A glutamate on one helix of the target, a DUF433 domain-containing protein from Bacteroidota, sat beneath both chains of the starting antibody Fv. The same helical face carried more acidic side chains interspersed with leucines, and loops flanked it. Every structure and binding effect described here was computed, not measured.

Target: MSASKPVQNQNGEIIFTGTDTAVSILFNYLKAGKSTEAFLEEYPQINLEQVLDVLELAEDQLTTTLSN

Starting Fv: VH: EVQLVQSGAEVKKPGDSLKISCKGSGYTSTGFRLGWVRQKPGKGLEWMGIIYSRFNIIRYSPSSLGQVSISVDKSISTAYLQWSSLKASDTAMYYCARRPRPYEEDVAYRAFAYWGQGTLVTVSS VL: QSVLTQPPSVSAAPGQKVTISCSGSNSNVDWGLLSWYQQLPETAPKLLIYEANKRPSGIPDRFSGSKSGTSATLGITGLQTGDEADYYCGTWDLGVTDDVFGTGTKVTVL

Folding the sequences together gives this model.
């Protein structure tokens, strides 16, 4: 039984699953020194747990890459 | 196998403090997503809040905010629910429930897949 | 406040089918990944359905779920006395970023 993924590829763009919102927008906020709260205020179709899913996945993927 | 083991039943008086626990075992990782759900006698399930221990983030329901405290000790994979001053209306069964991380084997995304056995708290004079 | 409304009770004879509705809004049932929980008498809830229509390992296929718009349905076919329990829908409410459970439905096997 497969679990749902927090992100998906939509025509070459990685989006938050169930939305049209690109994951890169979250990272643009963070790169600009803005908070996750500010992102969620601007993109109310995204909830907190989806942001946490992305951050956790990114951290885990980095760990996996370095272990190889 | 994932198991959530809760502390034993409590009989208290109004004004007493109380801290109940939920210890995770089995699929323990560096962090967990653990909710607290109360069920008053003869009533339905009521979400109280959730802790995302990997991020040290706690969310409370409006009815729980300021009324109870959720905390975690990550070194022993244990979450706590704590009252500084119990009321008779706090009489309920309290469940902890775990929401799996994405891509955990055999688990549902964004569902409470694992439940503790419950802690009955009785507050009466 | 967001409310997931369920009928208070349903009943049927052994072998029959029951359905349980869960009515919400665009910010929870329509948007969210809806789940169903079974609570047998004097026990903790158990996950029965996730993502509206998927069964965890160990849940028989006579339990089924569906979702359309702001409404979801749990179906139980081949009703057995062991199915006598309370059933709750649950989802994540987008508008307040909190989890929400339905009001609960008691299934009685006649």
């Amino acid at each position: 039984m497969s679990a749902s993924k927090p992100v998906q590829n939509q025509n070459g763009e990685i989006i938050f699953t169930g939305t049209d919102t690109a994951v890169s927008i979250l990272f643009n906020y963070l790169k600009a020194g803005k908070s996750t709260e500010a992102f969620l205020e601007e993109y109310p179709q995204i909830n907190l747990e989806q942001v946490l899913d992305v951050l956790e996945l990114a951290e885990d993927q980095l760990t996996t890459t370095l272990s190889n | 196998e994932v198991q959530l083991v809760q502390s034993g039943a409590e009989v208290k008086k109004p004004g007493d403090s109380l801290k109940i626990s939920c210890k995770g075992s089995g699929y323990t990782s560096t962090g967990f997503r653990l909710g607290w759900v109360r069920q008053k006698p003869g009533k339905g399930l009521e979400w109280m809040g959730i802790i995302y221990s990997r991020f040290n983030i706690i969310r409370y329901s409006p009815s729980s905010l300021g009324q109870v405290s959720i905390s975690v000790d990550k070194s022993i994979s244990t979450a706590y629910l704590q009252w500084s001053s119990l009321k008779a209306s706090d009489t309920a069964m309290y469940y902890c429930a775990r929401r799996p991380r994405p891509y955990e084997e055999d688990v549902a995304y964004r569902a409470f897949a694992y439940w503790g056995q419950g802690t009955l708290v009785t507050v009466s004079s | 406040q967001s409310v997931l409304t369920q009928p208070p009770s349903v009943s049927a004879a052994p072998g029959q089918k029951v359905t349980i509705s869960c009515s919400g809004s665009n910010s929870n049932v329509d948007w969210g990944l809806l789940s169903w929980y079974q609570q047998l008498p004097e026990t903790a809830p158990k996950l029965l359905i996730y993502e509206a229509n998927k069964r965890p390992s160990g849940i028989p296929d006579r339990f089924s779920g569906s979702k359309s718009g702001t409404s979801a349905t749990l179906g139980i076919t081949g009703l057995q006395t062991g199915d006598e329990a309370d059933y709750y829908c649950g989802t994540w409410d987008l508008g307040v970023t909190d989890d929400v459970f339905g009001t609960g439905t008691k299934v009685t096997v006649l």

That glutamate was Glu49, and its acidic neighbours were Asp53, Glu56, Glu59 and Asp60. Antibody residues are marked HC (heavy chain) or LC (light chain) and numbered sequentially along each chain; unmarked residues belong to the target. Each mutant was made from, and compared with, the best design so far, called the template.

## Mutant 1

HC Y52R with HC Y103W was predicted to be strongly destabilizing for binding. In the template, HC Tyr52 (CDR-H2) hydrogen-bonded to Glu49 and lay against Leu52, while HC Tyr103 (CDR-H3) rested on Lys5, Pro6 and Leu57. The mutant could not be placed reliably, so its contacts offered no explanation. The starting design remained the template.

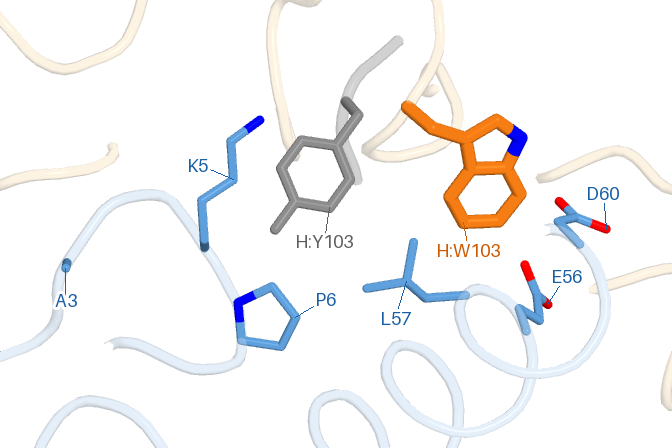
HC Y103W near target Lys5, Pro6 and Leu57, with the old side chain gray, the new one orange and target residues blue. Each close-up shows one of several predicted models, with close polar atoms joined by dashes; the discussion ignores those that don't recur across predictions.

## Mutant 2

With HC R54Y and HC Y109S, predicted affinity seemed about the same as the template's. In CDR-H2, HC Tyr54 replaced the arginine's salt bridges to Glu56, Glu59 and Asp60 with packing on those residues and hydrogen bonds to Glu59 and Asp60. In CDR-H3, HC Ser109 gave up the tyrosine's hydrogen bond to Asp53 and made one to Ser4. HC Arg110 gained salt bridges to Glu49 and Asp53, which may have offset the losses. The template was kept.

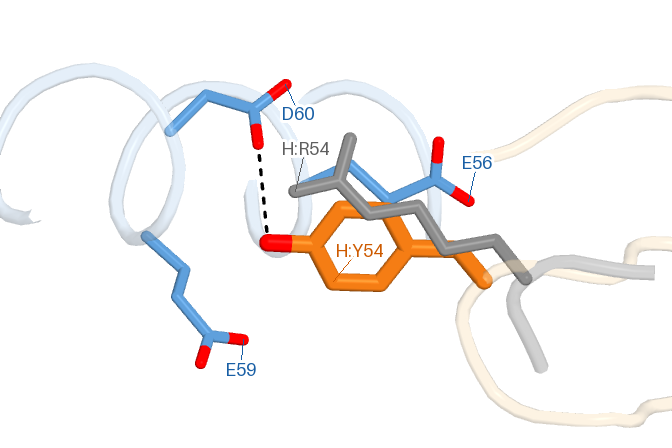
HC R54Y beside target Glu56, Glu59 and Asp60.

## Mutant 3

Against the template, the HC R33Y, HC Y103Q mutant was expected to bind more weakly. HC Arg33 (CDR-H1) had formed salt bridges with Glu49, Asp53 and Glu56; tyrosine touched Glu49 and hydrogen-bonded to Asp53 but could not balance their charge. HC Gln103 met Asp60 instead of Lys5, Pro6 and Leu57. The lost charge was a plausible cause, though not separable from the second mutation. Both were dropped.

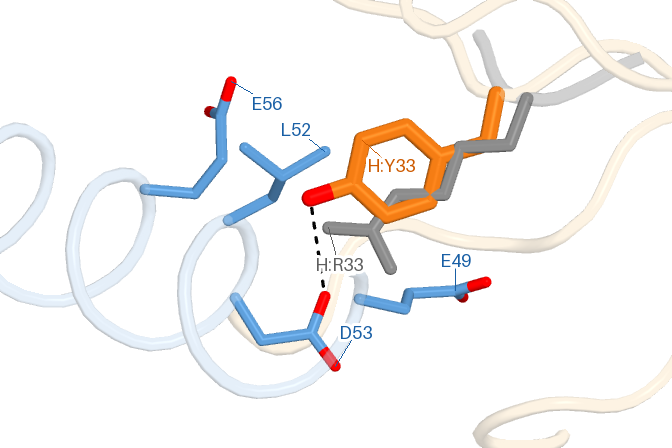
HC R33Y among target Glu49, Leu52, Asp53 and Glu56.

## Mutant 4

The computed verdict on HC R33W with HC Y52R was a large destabilization of binding. Both original side chains had held Glu49, by a salt bridge and a hydrogen bond respectively. No dependable pose emerged, but the new arginine evidently did not make up for the one removed. The template stood.

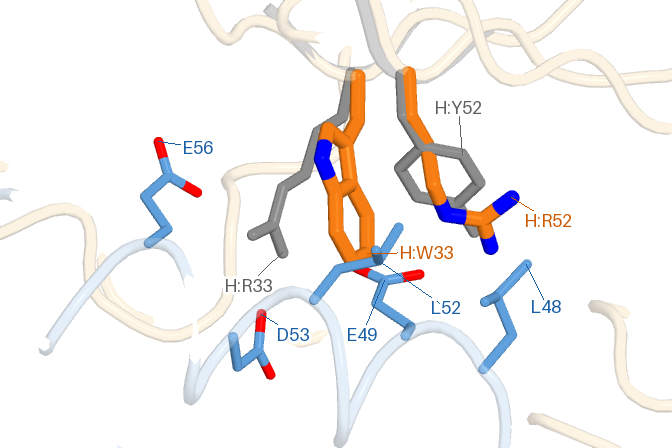
HC R33W and HC Y52R, overlaid on the template's pose, near target Glu49, Leu52 and Asp53.

## Mutant 5

LC V29I with LC G32F appeared to raise predicted affinity. Neither CDR-L1 position had been in steady contact, and LC Ile29 still was not. LC Phe32, however, reached Gln45 and Asn47 in the loop preceding the acidic helix, while LC Trp31 shifted from Asn47 to Gln45 and LC Leu94 left Gln45. The ring probably added packing surface where glycine had offered none, although an indirect effect of the isoleucine was possible. This mutant became the template.

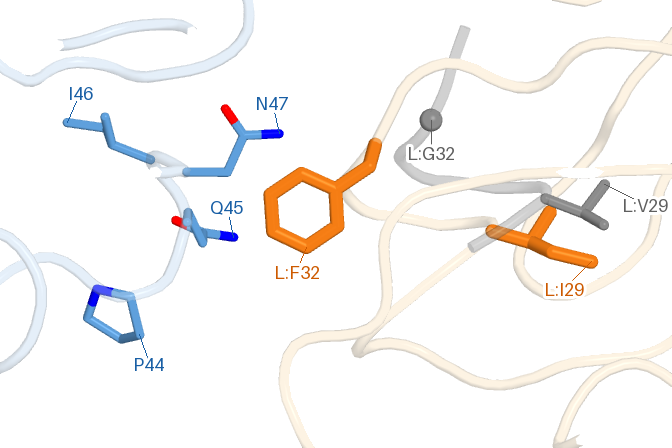
LC G32F and LC V29I by target Pro44, Gln45, Ile46 and Asn47.

## Mutant 6

The HC R54P, HC F55N mutant was modelled as a far weaker binder than the template. HC Arg54 had paired with Glu56, Glu59 and Asp60, and HC Phe55 had covered Leu52, Leu55 and Glu56. No credible complex was obtained. Proline removes the charge and constrains the backbone, and asparagine is a poor partner for leucines, so either could have contributed. Neither was kept.

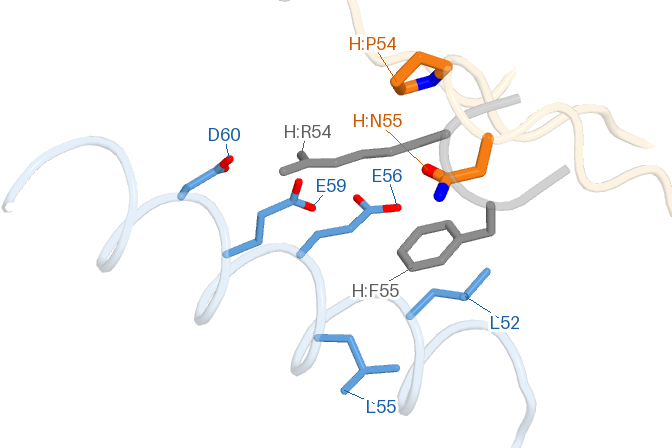
HC R54P and HC F55N facing target Leu52, Leu55, Glu56, Glu59 and Asp60.

## Mutant 7

HC Y52S plus HC F55W was scored in prediction as heavily destabilizing for the complex. The original rings had shared Leu52, and the mutant found no reliable placement. Serine was presumably too short to span Glu49 and Leu52 as tyrosine had, and tryptophan may have been too bulky for the leucine patch. The template was unchanged.

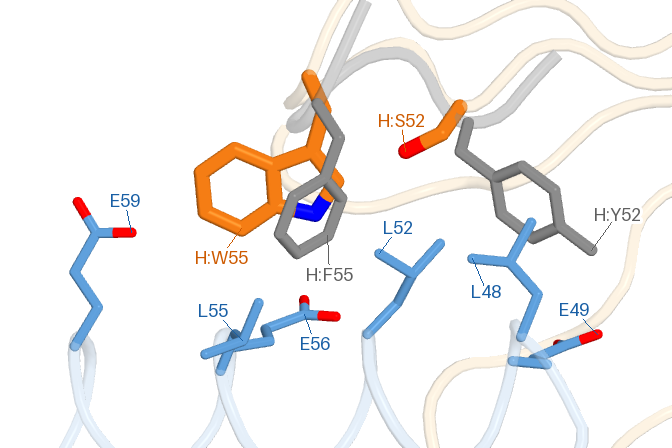
HC F55W and HC Y52S, overlaid on the template's pose, near target Glu49, Leu52 and Leu55.

## Mutant 8

Predicted affinity was higher with HC Y103G and LC T97S. Glycine gave up the tyrosine's packing on Lys5, Pro6 and Leu57, and LC position 97 (CDR-L3) had no steady contact before or after. Elsewhere, HC Pro102 gained Leu57 and HC Arg110 hydrogen-bonded to Asn47. Losing the ring may have let CDR-H3 settle differently, but the direct contacts did not explain the gain. Both mutations entered the template.

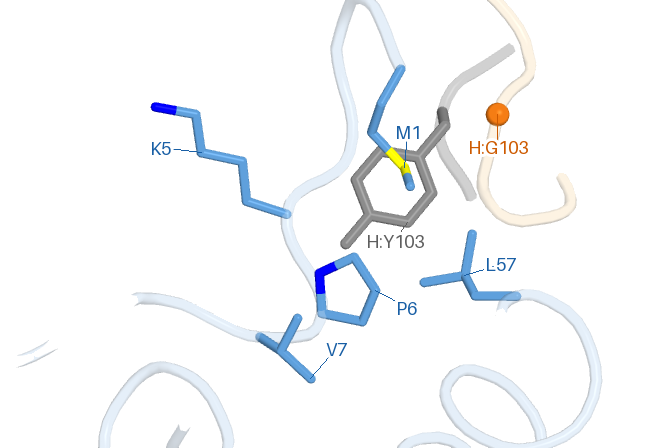
HC Y103G near target Lys5, Pro6 and Leu57.

## Mutant 9

Set beside the template, the HC R59V, HC R110E mutant was predicted to bind less tightly. HC Arg59 (CDR-H2) had lain against Leu48, which the shorter valine only grazed. HC Glu110 kept the arginine's hydrogen bond to Asn47 and its contact with Glu49, but lost Gln50 and brought a negative charge close to Asp53. Repulsion and thinner packing were both likely costs, and the mutant was discarded.

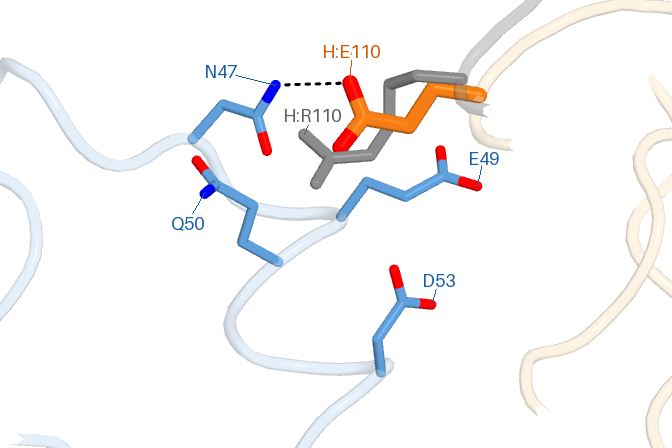
HC R110E among target Asn47, Glu49, Gln50 and Asp53.

## Mutant 10

For HC R110Q with LC W92I, the prediction was severely destabilized binding. HC Gln110 retained the hydrogen bond to Asn47 but no longer packed against Glu49 and Gln50. In CDR-L3, LC Ile92 touched Asn47 as the tryptophan had. These modest differences did not account for so large a drop. The template was retained.

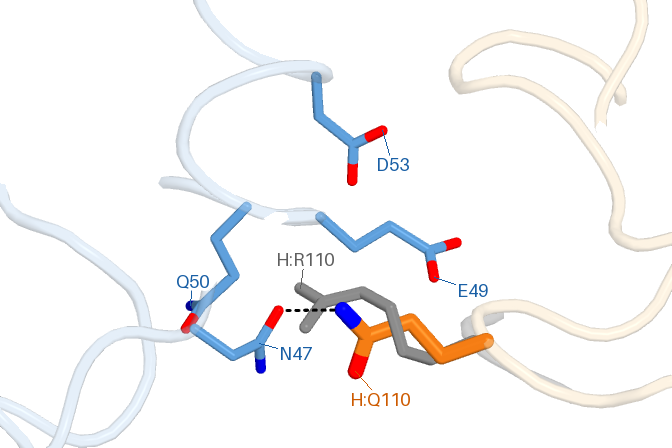
HC R110Q beside target Asn47, Glu49, Gln50 and Asp53.

## Mutant 11

Combining LC W92I with LC L94S seemingly increased computed affinity. LC Leu94 had touched only Pro44, whereas serine nestled against Gln45, Ile46 and Asn47, hydrogen-bonding to Asn47 and the Gln45 backbone. LC Ile92 contacted Glu49 as well as Asn47. CDR-L1 also rearranged: LC Trp31 left Pro44 and Gln45, LC Asn28 met Pro44, and LC Phe32 moved from Gln45 to Thr17. A small hydroxyl side chain plausibly suited this loop's exposed polar groups, though its effect was not isolated. This became the new template.

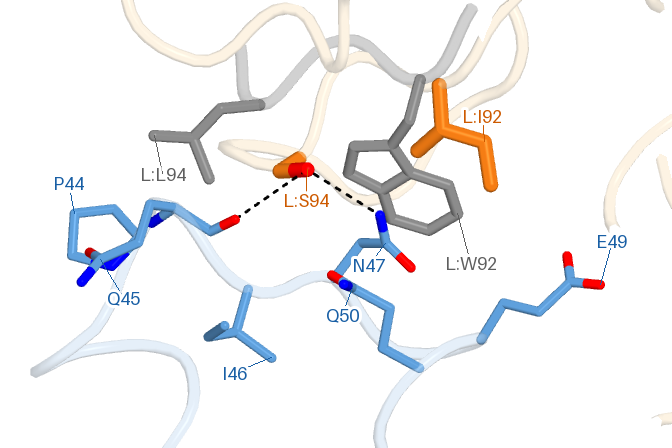
LC L94S and LC W92I by target Gln45, Ile46, Asn47 and Glu49, with the previous binder overlaid on the new pose.

## Mutant 12

The mutant carrying HC R101K and LC S94R was expected to bind more weakly than the template. In CDR-H3, HC Lys101 kept the salt bridge to Glu56 but lost the one to Asp60, consistent with lysine's shorter reach and narrower charged tip. LC Arg94 only brushed Pro44, Gln45 and Asn47, without the serine's hydrogen bonds. Either loss could have mattered, and both mutations were rejected.

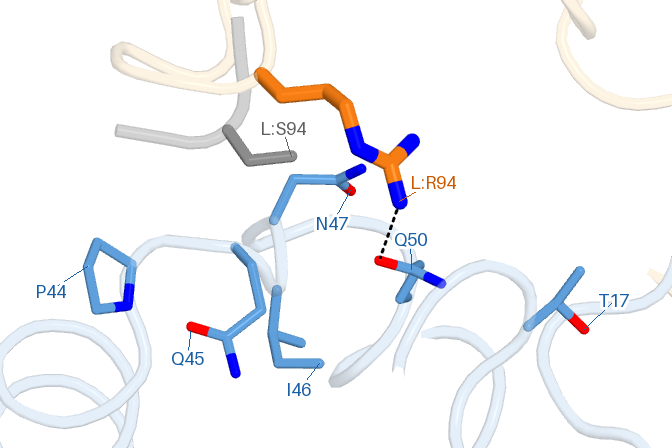
LC S94R by target Pro44, Gln45, Ile46 and Asn47.

## Mutant 13

HC I50L together with HC Y52R was computed to destabilize binding greatly. HC Ile50 (CDR-H2) had only skimmed Glu49, while HC Tyr52 had engaged both Glu49 and Leu52. As with the earlier HC Y52R mutants, no trustworthy pose resulted, suggesting that a positive charge was no substitute for the tyrosine even beside a glutamate. The template stayed.

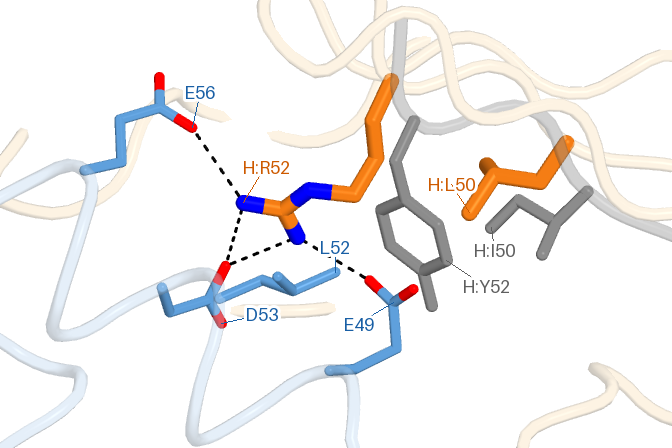
HC Y52R and HC I50L near target Glu49, Leu52 and Asp53.

## Mutant 14

With HC R110Q and LC L33G, modelled affinity appeared essentially unchanged. The glutamine made only glancing contacts where arginine had packed against Glu49. LC Gly33 (CDR-L1) lost the leucine's contact with Thr17, and LC Ser94 lost its bond to the Gln45 backbone. These contacts seemed dispensable here, so HC R110Q alone was an unconvincing explanation for mutant 10. The template was not replaced.

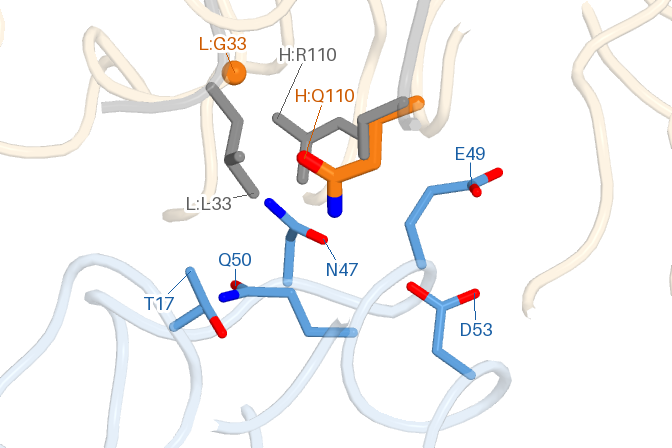
HC R110Q and LC L33G with target Thr17, Glu49, Gln50 and Asp53.

## Mutant 15

Relative to the template, the HC Y52F, HC R99A mutant was predicted to bind far more weakly. Phenylalanine kept the ring but lacked the hydroxyl that had bonded to Glu49, and alanine removed the salt bridge from HC Arg99 (CDR-H3) to the same residue. No reliable pose was found. The result pointed to polar pairing with Glu49, without showing which partner mattered more. Neither mutation was carried forward.

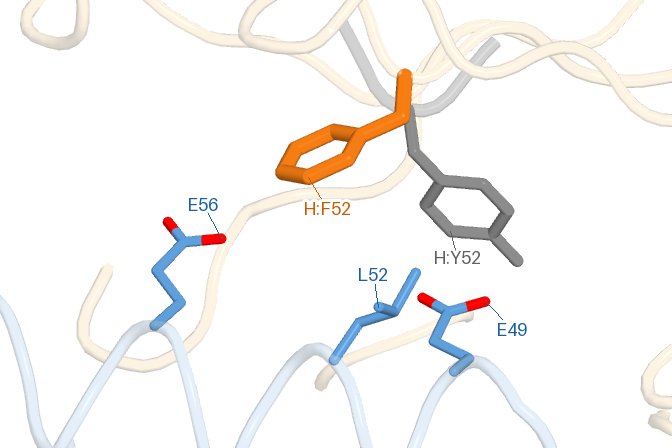
HC Y52F, overlaid on the template's pose, near target Glu49, Leu52 and Glu56.

## Mutant 16

HC R33E paired with LC F32S was sharply destabilizing for predicted binding. HC Glu33 exchanged the salt bridges to Glu49, Asp53 and Glu56 for a like charge near Glu49 and Asp53. LC Ser32 lost the ring's packing on Thr17 and Gly18, and LC Ser94 loosened its hold on the neighbouring loop. New salt bridges from HC Arg101 to Asp53 and HC Arg110 to Glu49 did not compensate. Charge reversal was the likelier culprit, though not tested alone. The template was kept.

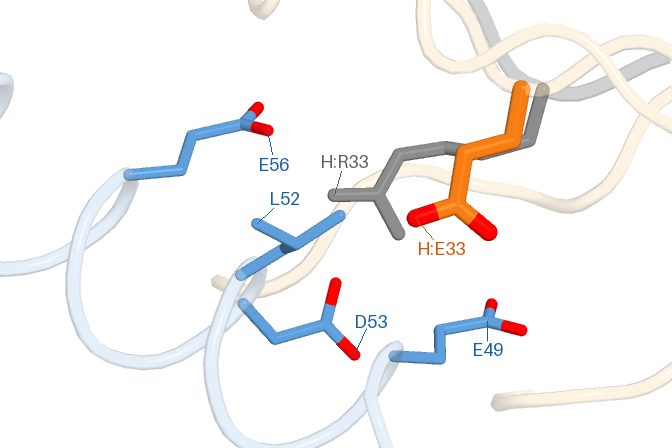
HC R33E among target Glu49, Leu52, Asp53 and Glu56.

## Mutant 17

HC T30A and LC Y50G seemed to leave predicted affinity about where it was. HC Thr30 (CDR-H1) had lightly touched Glu56, and LC Tyr50, in the framework, had grazed Met1. Neither replacement made steady contact, and such marginal interactions probably had little to contribute. The template remained.

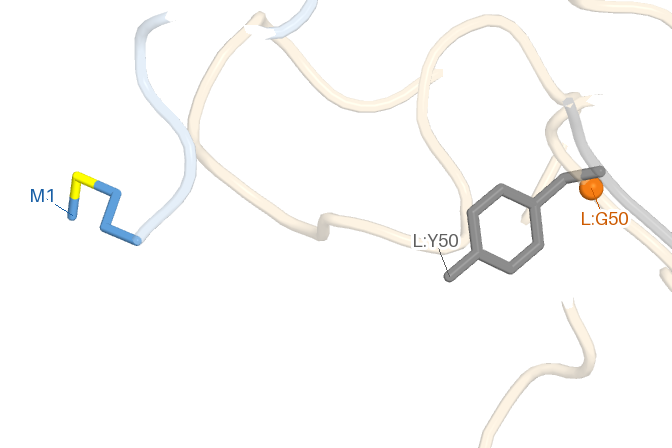
LC Y50G near target Met1.

## Final design

The best design overall was mutant 11, carrying HC Y103G and LC V29I, G32F, W92I, L94S and T97S. It was predicted to bind far better than the starting Fv, with moderate confidence in the modelled interface.

Final Fv: VH: EVQLVQSGAEVKKPGDSLKISCKGSGYTSTGFRLGWVRQKPGKGLEWMGIIYSRFNIIRYSPSSLGQVSISVDKSISTAYLQWSSLKASDTAMYYCARRPRPGEEDVAYRAFAYWGQGTLVTVSS VL: QSVLTQPPSVSAAPGQKVTISCSGSNSNIDWFLLSWYQQLPETAPKLLIYEANKRPSGIPDRFSGSKSGTSATLGITGLQTGDEADYYCGTIDSGVSDDVFGTGTKVTVL

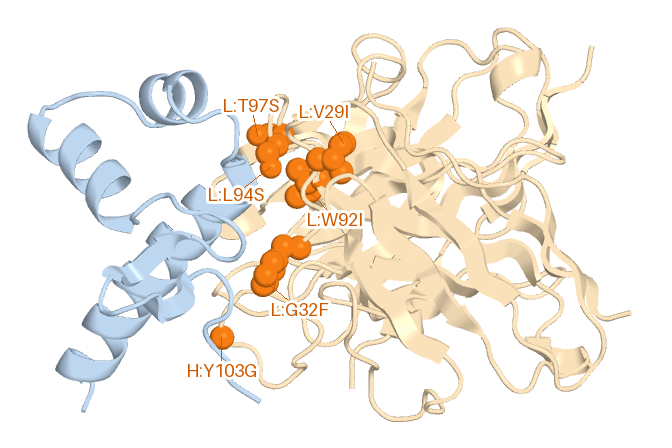
The final complex, with the target pale blue, the binder pale orange and side chains that differ from the start as orange spheres.

## What the predictions favored

Because mutations came in pairs, these preferences were inferred. On the acidic helix, the predictions favored arginines: HC Arg33 facing Glu49, Asp53 and Glu56, HC Arg99 on Glu49, and HC Arg101 spanning Glu56 and Asp60. HC Tyr52 combined a hydroxyl for Glu49 with a ring for Leu52, and every mutant lacking it was predicted to bind far worse. HC Phe55 supplied hydrophobic cover for Leu52 and Leu55, and the long HC Arg59 reached Leu48. There was some latitude at HC 54, where a hydrogen-bonding tyrosine was tolerated, and CDR-H3 did not need a ring at HC 103.

On the target's loops, the predictions favored an aromatic side chain at LC 32, finally resting on Thr17 and Gly18, and a small hydrogen-bonding one at LC 94 against Gln45 and Asn47, accompanied by LC Ile92. They argued against acidic residues at HC 33 or HC 110, a long side chain at LC 94, and stripping Glu49 of its polar partners.